Notes on a computed minibinder for a dienelactone hydrolase domain

The target is a dienelactone hydrolase domain-containing protein from Spirochaetota, and the sequence here may be one domain of it. The binder is a single chain of 75 residues.

Target: MEPGRTYVTYPGPGGVTLQGYLALPPGSGAHPAVLMIHEWWGLNRDITLLADALAKEGYLVLAPDGFRGSVATTPEQAMKQVTGTPREQIAADLDAALEFLRSHPLADPARVATVGFCFGGTQSMFQSTRQANLAATVIFYGGGPIQEASGLGSMGRSGPVLGIYGEQDSSIPVAQVRAFENALKSRGISSTITLYPGVGHAFVKSNTYRNGAAAEQAWRQMVAFLAGALKG

Starting binder: MRRRRIRRVFEEERGGGKYRYIVRFYEEGDDEPVETLDFVFPDTPPAFRNEEDYRYFMIMLRQFMAEREEELRRR

Backbone model:
């Protein structure tokens, strides 16, 4: 598993070398592609296992390293890496990762999506506001959902938006999720916002996405959504 | 095992370019926390340099507290 995994490097802002985990789909030729953005723990095994799982569905998946080599295993480490990394650096690094993925020989440049979890859900949402040519956007329980149409930027211009949230998530009140949904609707953006009953924050993990419960339902919803948006 | 009912209490200390955030998690009905997390920032990190970045940090801190609360409910 660890040996033989595909880690790649690519150019970032100001000439920095960035890295990410690249999961290859079966087959040859151009594939739809997904940028998969990790939780605030960093680029760890949980996200690379999810990247592998999505790649098996026929996607070229890049899980970028949002913290330039830092990976946390304790709350203190996670807090330190998040607070120590400027927001503009994260945005620029993720946009560089998206450009690398779009230009990859195995990627279809017209069929590229962003997907993110928790911290990464918020980052995928913000990336979607900056990037007019995303064929799909998937947000898993991203904090601070956009409350008004004026904040949406380019979101939804080239593809639909899926938002997945836990109804019991104390960090994201249902009213905020509904305001996000209303903002998307007010702009005529093709979107689906789903609140899963009985679950809280961060319920989709490498050890739950096949568990026969809400986490698996949410994972399958994403897979079906991406198939509709990217496998046309 | 039944899911526990967990509540949290958050305290913030700021001054002199030093920041500290204490979150305590309690099982409902108990006066002693089941877990205390204590985040100390002896310098002003990039996330605290302006009001917008600080607001975003608070969103992420709330998400962290929610995730930890959920983990504790499952013990």
């Amino acid at each position: 598993m660890e040996p033989g995994r595909t880690y790649v490097t690519y150019p970032g802002p100001g000439g920095v070398t960035l890295q990410g985990y690249l999961a290859l789909p079966p087959g040859s030729g151009a594939h739809p592609a997904v940028l998969m953005i990790h939780e605030w723990w960093g680029l760890n095994r949980d996200i690379t296992l999810l990247a592998d799982a999505l790649a098996k569905e026929g996607y070229l998946v890049l899980a970028p390293d949002g913290f330039r080599g830092s990976v946390a295993t304790t709350p203190e480490q996670a807090m330190k890496q998040v607070t120590g990394t400027p927001r503009e650096q994260i945005a620029a690094d993720l946009d560089a990762a998206l450009e690398f993925l779009r230009s990859h020989p195995l990627a279809d440049p017209a069929r590229v999506a962003t997907v993110g979890f928790c911290f990464g859900g918020t980052q995928s949402m913000f990336q979607s506001t900056r990037q007019a040519n995303l064929a799909a956007t998937v947000i898993f329980y991203g904090g601070g959902p956009i409350q008004e149409a004026s904040g949406l930027g380019s979101m939804g211009r080239s593809g639909p938006v899926l938002g997945i949230y836990g109804e019991q998530d104390s960090s994201i009140p249902v009213a905020q999720v509904r305001a996000f949904e209303n903002a998307l609707k007010s702009r005529g953006i093709s979107s689906t916002i789903t609140l899963y009953p009985g679950v809280g924050h961060a319920f989709v993990k490498s050890n739950t996405y096949r568990n026969g419960a809400a986490a698996e339902q949410a994972w399958r919803q994403m897979v079906a959504f991406l198939a509709g948006a990217l496998k046309g | 095992m039944r899911r526990r009912r967990i509540r949290r209490v958050f305290e913030e200390e700021r001054g002199g370019g030093k920041y500290r955030y204490i979150v305590r998690f309690y099982e409902e009905g108990d006066d002693e926390p089941v877990e205390t997390l204590d985040f100390v920032f002896p310098d002003t990190p990039p996330a605290f340099r302006n009001e917008e970045d600080y607001r975003y940090f608070m969103i992420m801190l709330r998400q962290f507290m929610a995730e930890r609360e959920e983990e504790l409910r499952r013990r």

The site on the target combines two helical stretches with several loops. One stretch runs from P75 to I90 and offers M79, V82 and T83 as greasy or small surface, then R87 and E88 as charges. The other, F119 to F126, adds T122 and Q123. Around them lie loop residues W40 and W41, the glycines G142 to G144, S170 and S171, and the segment from G198 to K205, which includes H201.

The starting binder meets this site with a strand, a loop and one long helix. On the strand, F39 and F41 lie against M79. In the loop, P45 to F48 sit around T83, and R49 pairs with the target's E88. The helix begins with E52 and D53 beside the target's R87, continues through Y56, F57, I59, M60, Q63 and F64, and ends its contacts near A202 and K205 with E67. All structures and binding effects described here are computed; they are plausible, but nobody has measured them.

Trial 1 makes the edit E69Q, late in the binder's helix. It scores above the starting design, a plain predicted gain, and becomes the working design. The contacts don't account for this. E69 only just reaches the target's S170, and Q69 has no lasting contact at all. Elsewhere, Y56 even loses its hydrogen bond to the target's Q123. The edit removes a negative charge and keeps the side chain's size, but nothing in the contacts shows why that should matter.

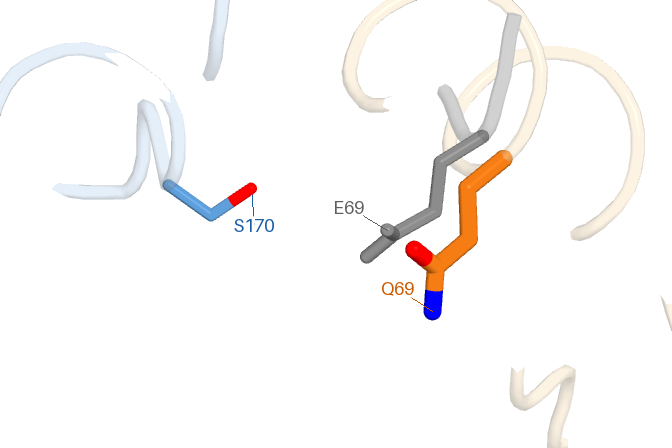
E69Q, with the old side chain in gray, the new one in orange and the target's S170 in blue. Dashes in these pictures mark polar contacts in a single prediction; the text follows the consensus of the predictions, so the two can differ.

Trial 2 makes the edit I59T, in the middle of the helix. It is computed to be strongly unfavorable, and the working design stays as it is. I59 lies against the target's G143, and T59 still does. What changes is the character of the contact: threonine is smaller and carries a hydroxyl, so it probably offers less greasy surface to the glycine loop. Around T83, P45 and F48 lose contact while P46 gains it, and Y56 recovers its hydrogen bond to Q123, which evidently isn't enough to compensate.

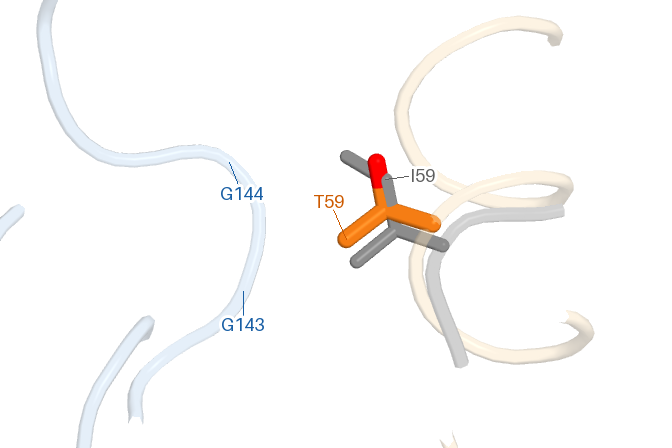
I59T beside the target's G143 and G144.

Trial 3 makes the edit F57T, also on the helix. It scores far below the working design and is not kept. F57 sits against M79 and T83 of the target, one of the broader greasy contacts in the interface. T57 loses M79 and only grazes T83. The likely reason is size: threonine is too small to replace an aromatic ring here. Nearby, F39 loses P75, P45 loses T83 and P46 loses G84. Y56 again gains its hydrogen bond to Q123, without rescuing the design.

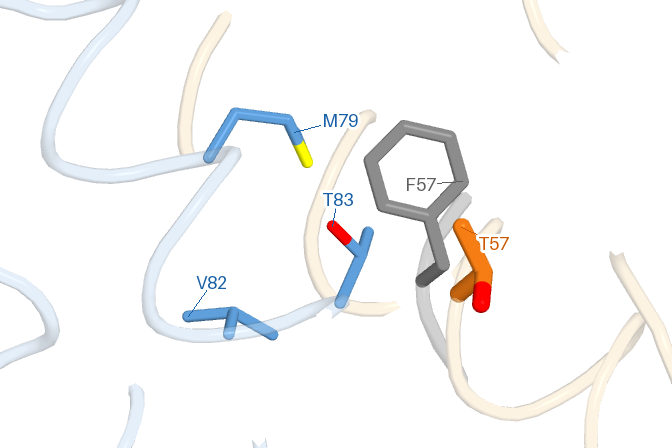
F57T beside the target's M79, V82 and T83.

Trial 4 makes three edits together: F48M and R49E in the loop, and E67Q on the helix. The set is expected to hurt badly, and the working design is unchanged. F48 touches T83, and M48 has no steady contact. R49 forms a salt bridge with the target's E88, whereas E49 has the same charge as E88 and makes no steady contact. E67 pairs with the target's K205 and touches A202, though it also sits near the like-charged E39; Q67 gives up the salt bridge and rests against H201 and A202. The lost charge pairs are a reasonable suspicion, but the three edits can't be separated.

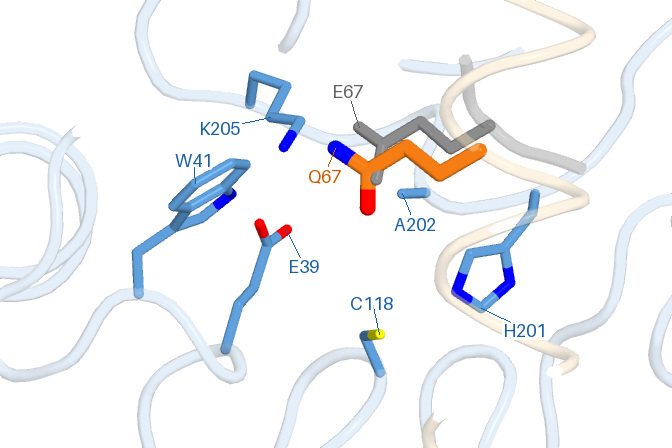
E67Q beside the target's E39, W41, C118, H201, A202 and K205.

Trial 5 makes the edit Q63M, at the helix position facing the target's C118. It is computed to be favorable by a plain margin, and M63 is carried forward. Q63 touches C118, S171 and H201, and its side chain hydrogen-bonds to the backbone of Y141. M63 gives up that hydrogen bond, keeps the three contacts and adds G142 and G143. An inference that fits is that a flexible, greasy side chain suits this pocket better than an amide does. Y56 also regains its hydrogen bond to Q123.

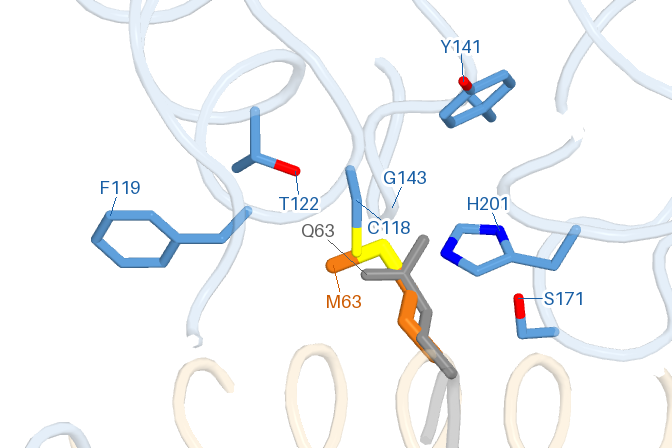
Q63M beside the target's C118, F119, T122, Y141, G143, S171 and H201.

Trial 6 makes three helix edits: I59T again, now with F64Q and R73A. Together they score below the working design, which is kept. T59 holds G143 but loses G144. F64 lies against the target's W40 and P75; Q64 stays on W40, adds a hydrogen bond to it, and loses P75. R73 has no steady contact before or after. Since I59T did great predicted harm alone in trial 2, it may well contribute here, through the same loss of greasy surface. What F64Q adds to the result remains open.

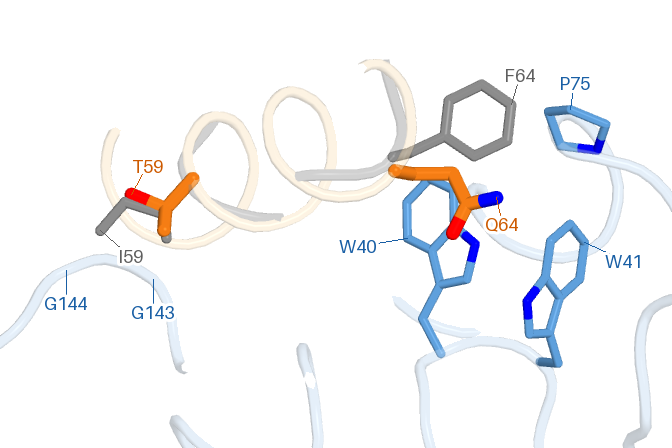
F64Q and I59T beside the target's W40, W41, P75, G143 and G144.

Trial 7 makes the edits F39V on the strand, R49D in the loop and M63E on the helix. The combination is expected to hurt a great deal, and none of it is kept. V39 keeps E76 but loses P75 and M79. D49 loses the salt bridge to E88. E63 is the surprising one: its side chain hydrogen-bonds to T122 and to the backbone of F119 and G143, and its own backbone bonds to H201, yet the design as a whole falls. Perhaps burying a charged group costs more than those bonds return, but F39V and R49D could be equally to blame.

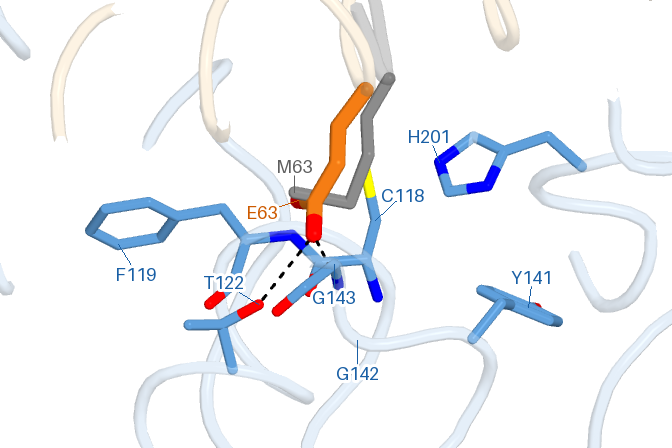
M63E beside the target's C118, F119, T122, Y141, G142, G143 and H201.

Trial 8 makes the edit E52D, near the start of the helix. It scores below the working design, and E52 stays. E52 rests on the target's R87 and forms a salt bridge with it. D52 has the same charge but a shorter side chain, and it merely brushes R87. The inference is simple: the charge is right, but the reach is too short. P45 and P46 also lose their contacts with T83 and G84, while L37 gains one with P75.

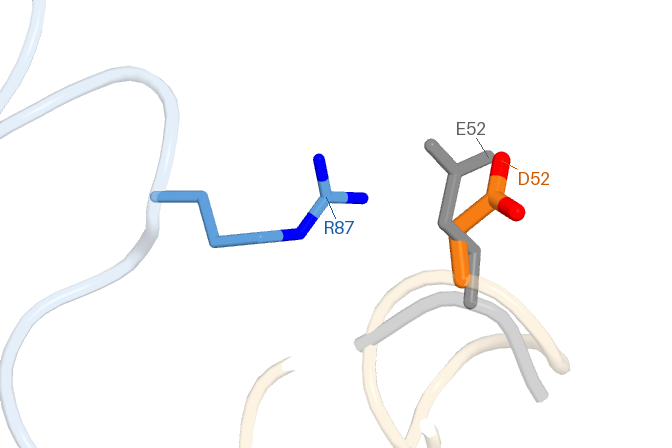
E52D beside the target's R87.

Trial 9 makes the edit R8F, on the binder's first strand. It is computed to be unfavorable, and the working design stands. R8 hydrogen-bonds to the target's S170. F8 can't form such a bond through its side chain and only skims the serine, so a polar partner has probably been exchanged for a ring with little to rest on. Q69 picks up a hydrogen bond to S170, but the predicted loss remains. P45 and F48 also come away from T83.

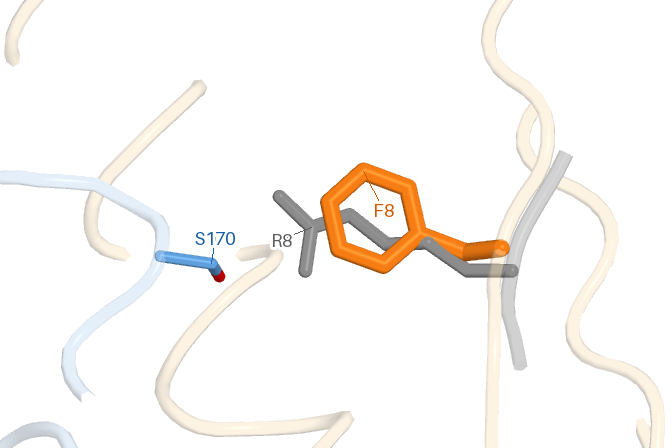
R8F beside the target's S170.

Trial 10 makes the edit M58L, on the helix. This one is expected to hurt, by a plain margin, and is dropped. Neither M58 nor L58 has a steady contact with the target, so direct contact can't explain the result. There are shifts elsewhere: R3 loses a hydrogen bond to the target's Q168, P45 loses T83 and P46 loses P86, while L37 gains P75 and R62 gains S171. Whether these cause the drop is unclear.

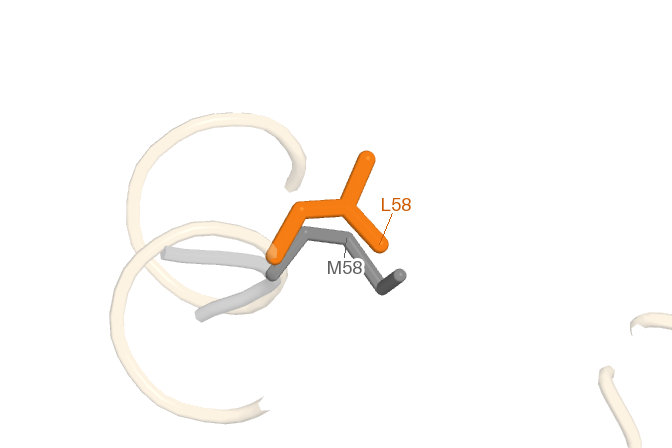
M58L, with no target residue close enough to be drawn.

Trial 11 makes the edit E70G, toward the far end of the helix. It scores below the working design and is not carried forward. E70 lies against the target's G200, and G70 touches nothing steadily. Glycine has no side chain, which is probably why that contact goes. Some of the drop may come from elsewhere, since R3 loses Q168, P45 loses T83, and the backbone hydrogen bond between A47 and T83 disappears.

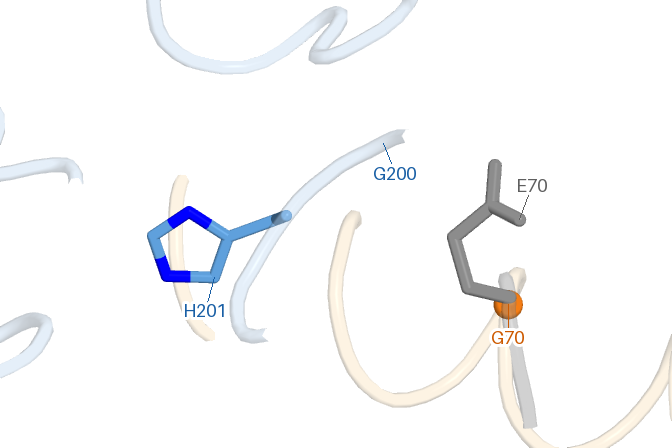
E70G beside the target's G200 and H201.

Trial 12 makes the edit Y56S, on the helix face between the target's two helical stretches. It is computed to be very unfavorable, and Y56 is retained. The tyrosine does two jobs, resting its ring on R87 and F126 and hydrogen-bonding to Q123. S56 keeps only the contact with R87. Serine has a hydroxyl too, but it is small and has no ring, so it likely can't cover the same ground.

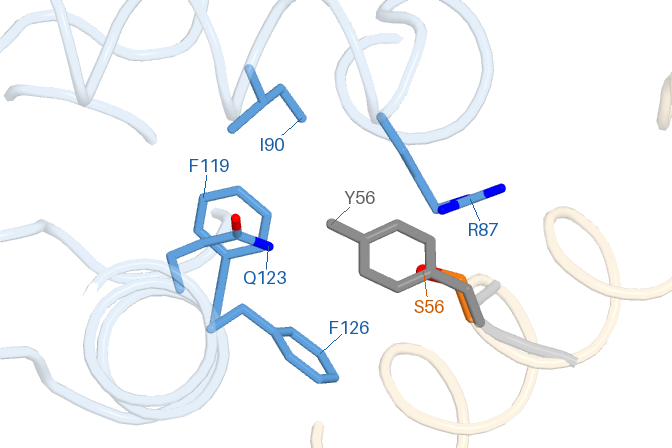
Y56S beside the target's R87, I90, F119, Q123 and F126.

Trial 13 makes the edit R62K, on the helix. It comes out level with the working design, which is left as it was. R62 only grazes the target's S171, and K62 does the same. Both side chains are long and positively charged, so a near-even result is no surprise at a position with so little contact.

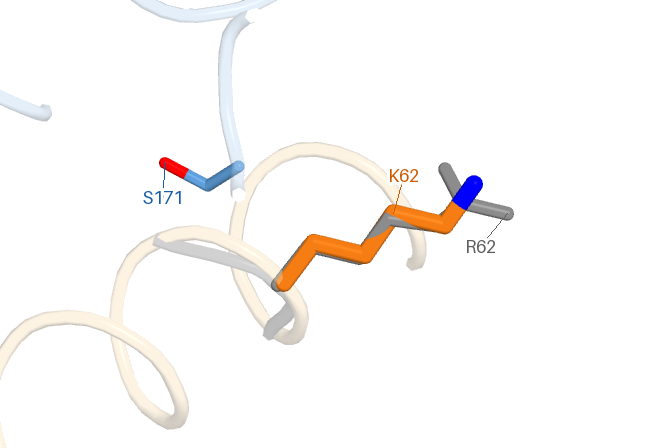
R62K beside the target's S171.

Trial 14 makes the edit P45A, in the loop near T83. The prediction scarcely moves, and the working design keeps P45. Alanine is smaller, and A45 touches T83 more lightly than P45 does. F48 also loses T83, and R3 loses its hydrogen bond to Q168. That these losses cost nothing visible suggests the design doesn't depend heavily on the proline's bulk.

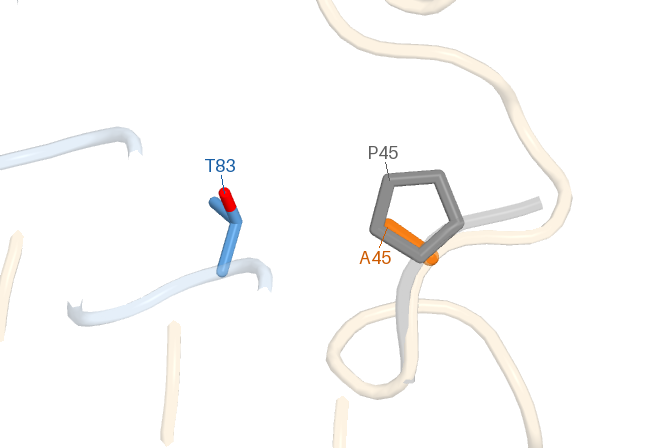
P45A beside the target's T83.

Trial 15 makes three edits: F41V on the strand, P45A again in the loop, and R75E at the binder's last residue. The set scores above the working design by a plain margin, and all three are carried forward. F41 lies against M79, while V41 touches T83 instead. A45 keeps its contact with T83 this time. Residue 75 has no steady contact as either arginine or glutamate. F48 loses T83 and L61 loses M79, so the contact list doesn't explain the gain. P45A alone was neutral, which points toward F41V, R75E or the combination, without deciding among them.

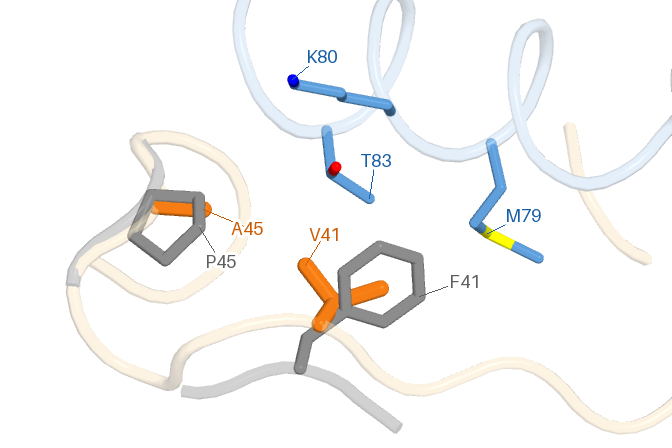
F41V and P45A beside the target's M79, K80 and T83.

Trial 16 makes the edits R3N in the loop before the first strand, and F64I and E70R on the helix. Together they are expected to hurt, and the working design stays. R3 only brushes the target's G198, and N3 has no steady contact. I64 holds W40 and P75 but loses W41, perhaps because isoleucine lacks the breadth of a ring. R70 gains contacts, keeping G200, adding F203 and hydrogen-bonding through its side chain to the backbone of A202. The set still falls short, and the edits can't be judged singly.

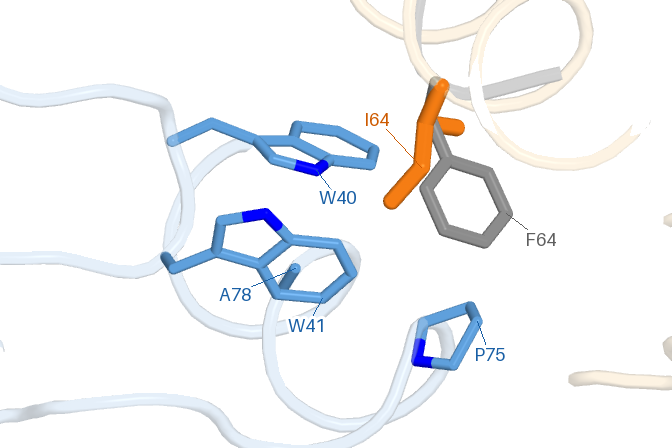
F64I beside the target's W40, W41, P75 and A78.

The best design overall is therefore the one that stands after trial 15. It carries E69Q, Q63M, F41V, P45A and R75E, and it is predicted to bind far better than the starting binder.

Final binder: MRRRRIRRVFEEERGGGKYRYIVRFYEEGDDEPVETLDFVVPDTAPAFRNEEDYRYFMIMLRMFMAERQEELRRE

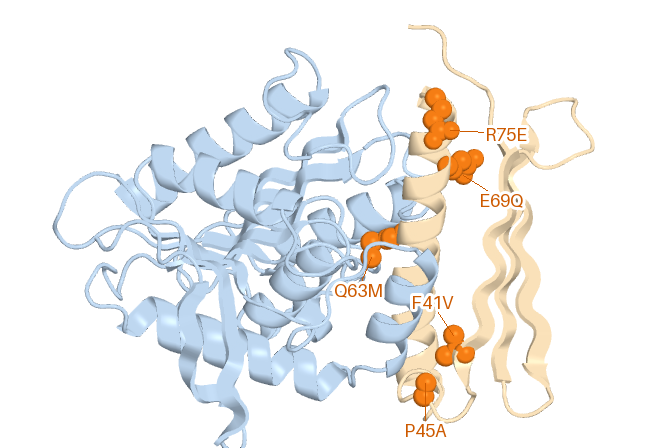
The whole final complex, with the target in pale blue, the binder in pale orange and the side chains that differ from the start as orange spheres.

Taken together, the predictions favor a binder whose helix presents a greasy, well-filled face to this target. The clearest evidence is at three positions tested alone. Position 57 wants a large aromatic side chain against M79 and T83, position 59 a greasy one against the glycine loop, and position 56 a tyrosine that can cover R87 and F126 while bonding to Q123. Small polar replacements at all three are predicted to do great harm. Position 63, facing C118 and H201, favors methionine over glutamine; glutamate there appeared only within a losing set. Position 64 probably wants its phenylalanine against W40 and P75, though glutamine and isoleucine were each tried only alongside other edits.

Charge matters around the edges. Position 52 favors glutamate, long enough to pair with R87, over aspartate. Position 8 favors an arginine that can bond to S170 over phenylalanine. Arginine at 49, opposite E88, and glutamate at 67, opposite K205, look worth keeping, but their replacements were never tested alone. At position 70, glutamate is favored over glycine.

Other positions are more forgiving: 45 accepts proline or alanine, and 62 accepts arginine or lysine. Valine at 41 belongs to a winning set, but its own share is unknown. Contacts also have limits as a guide, since E69Q helps and M58L hurts without a contact to explain either. What the predictions advise against is shrinking the greasy core, shortening or reversing a charge that has a partner, and assuming that extra hydrogen bonds will make up for either.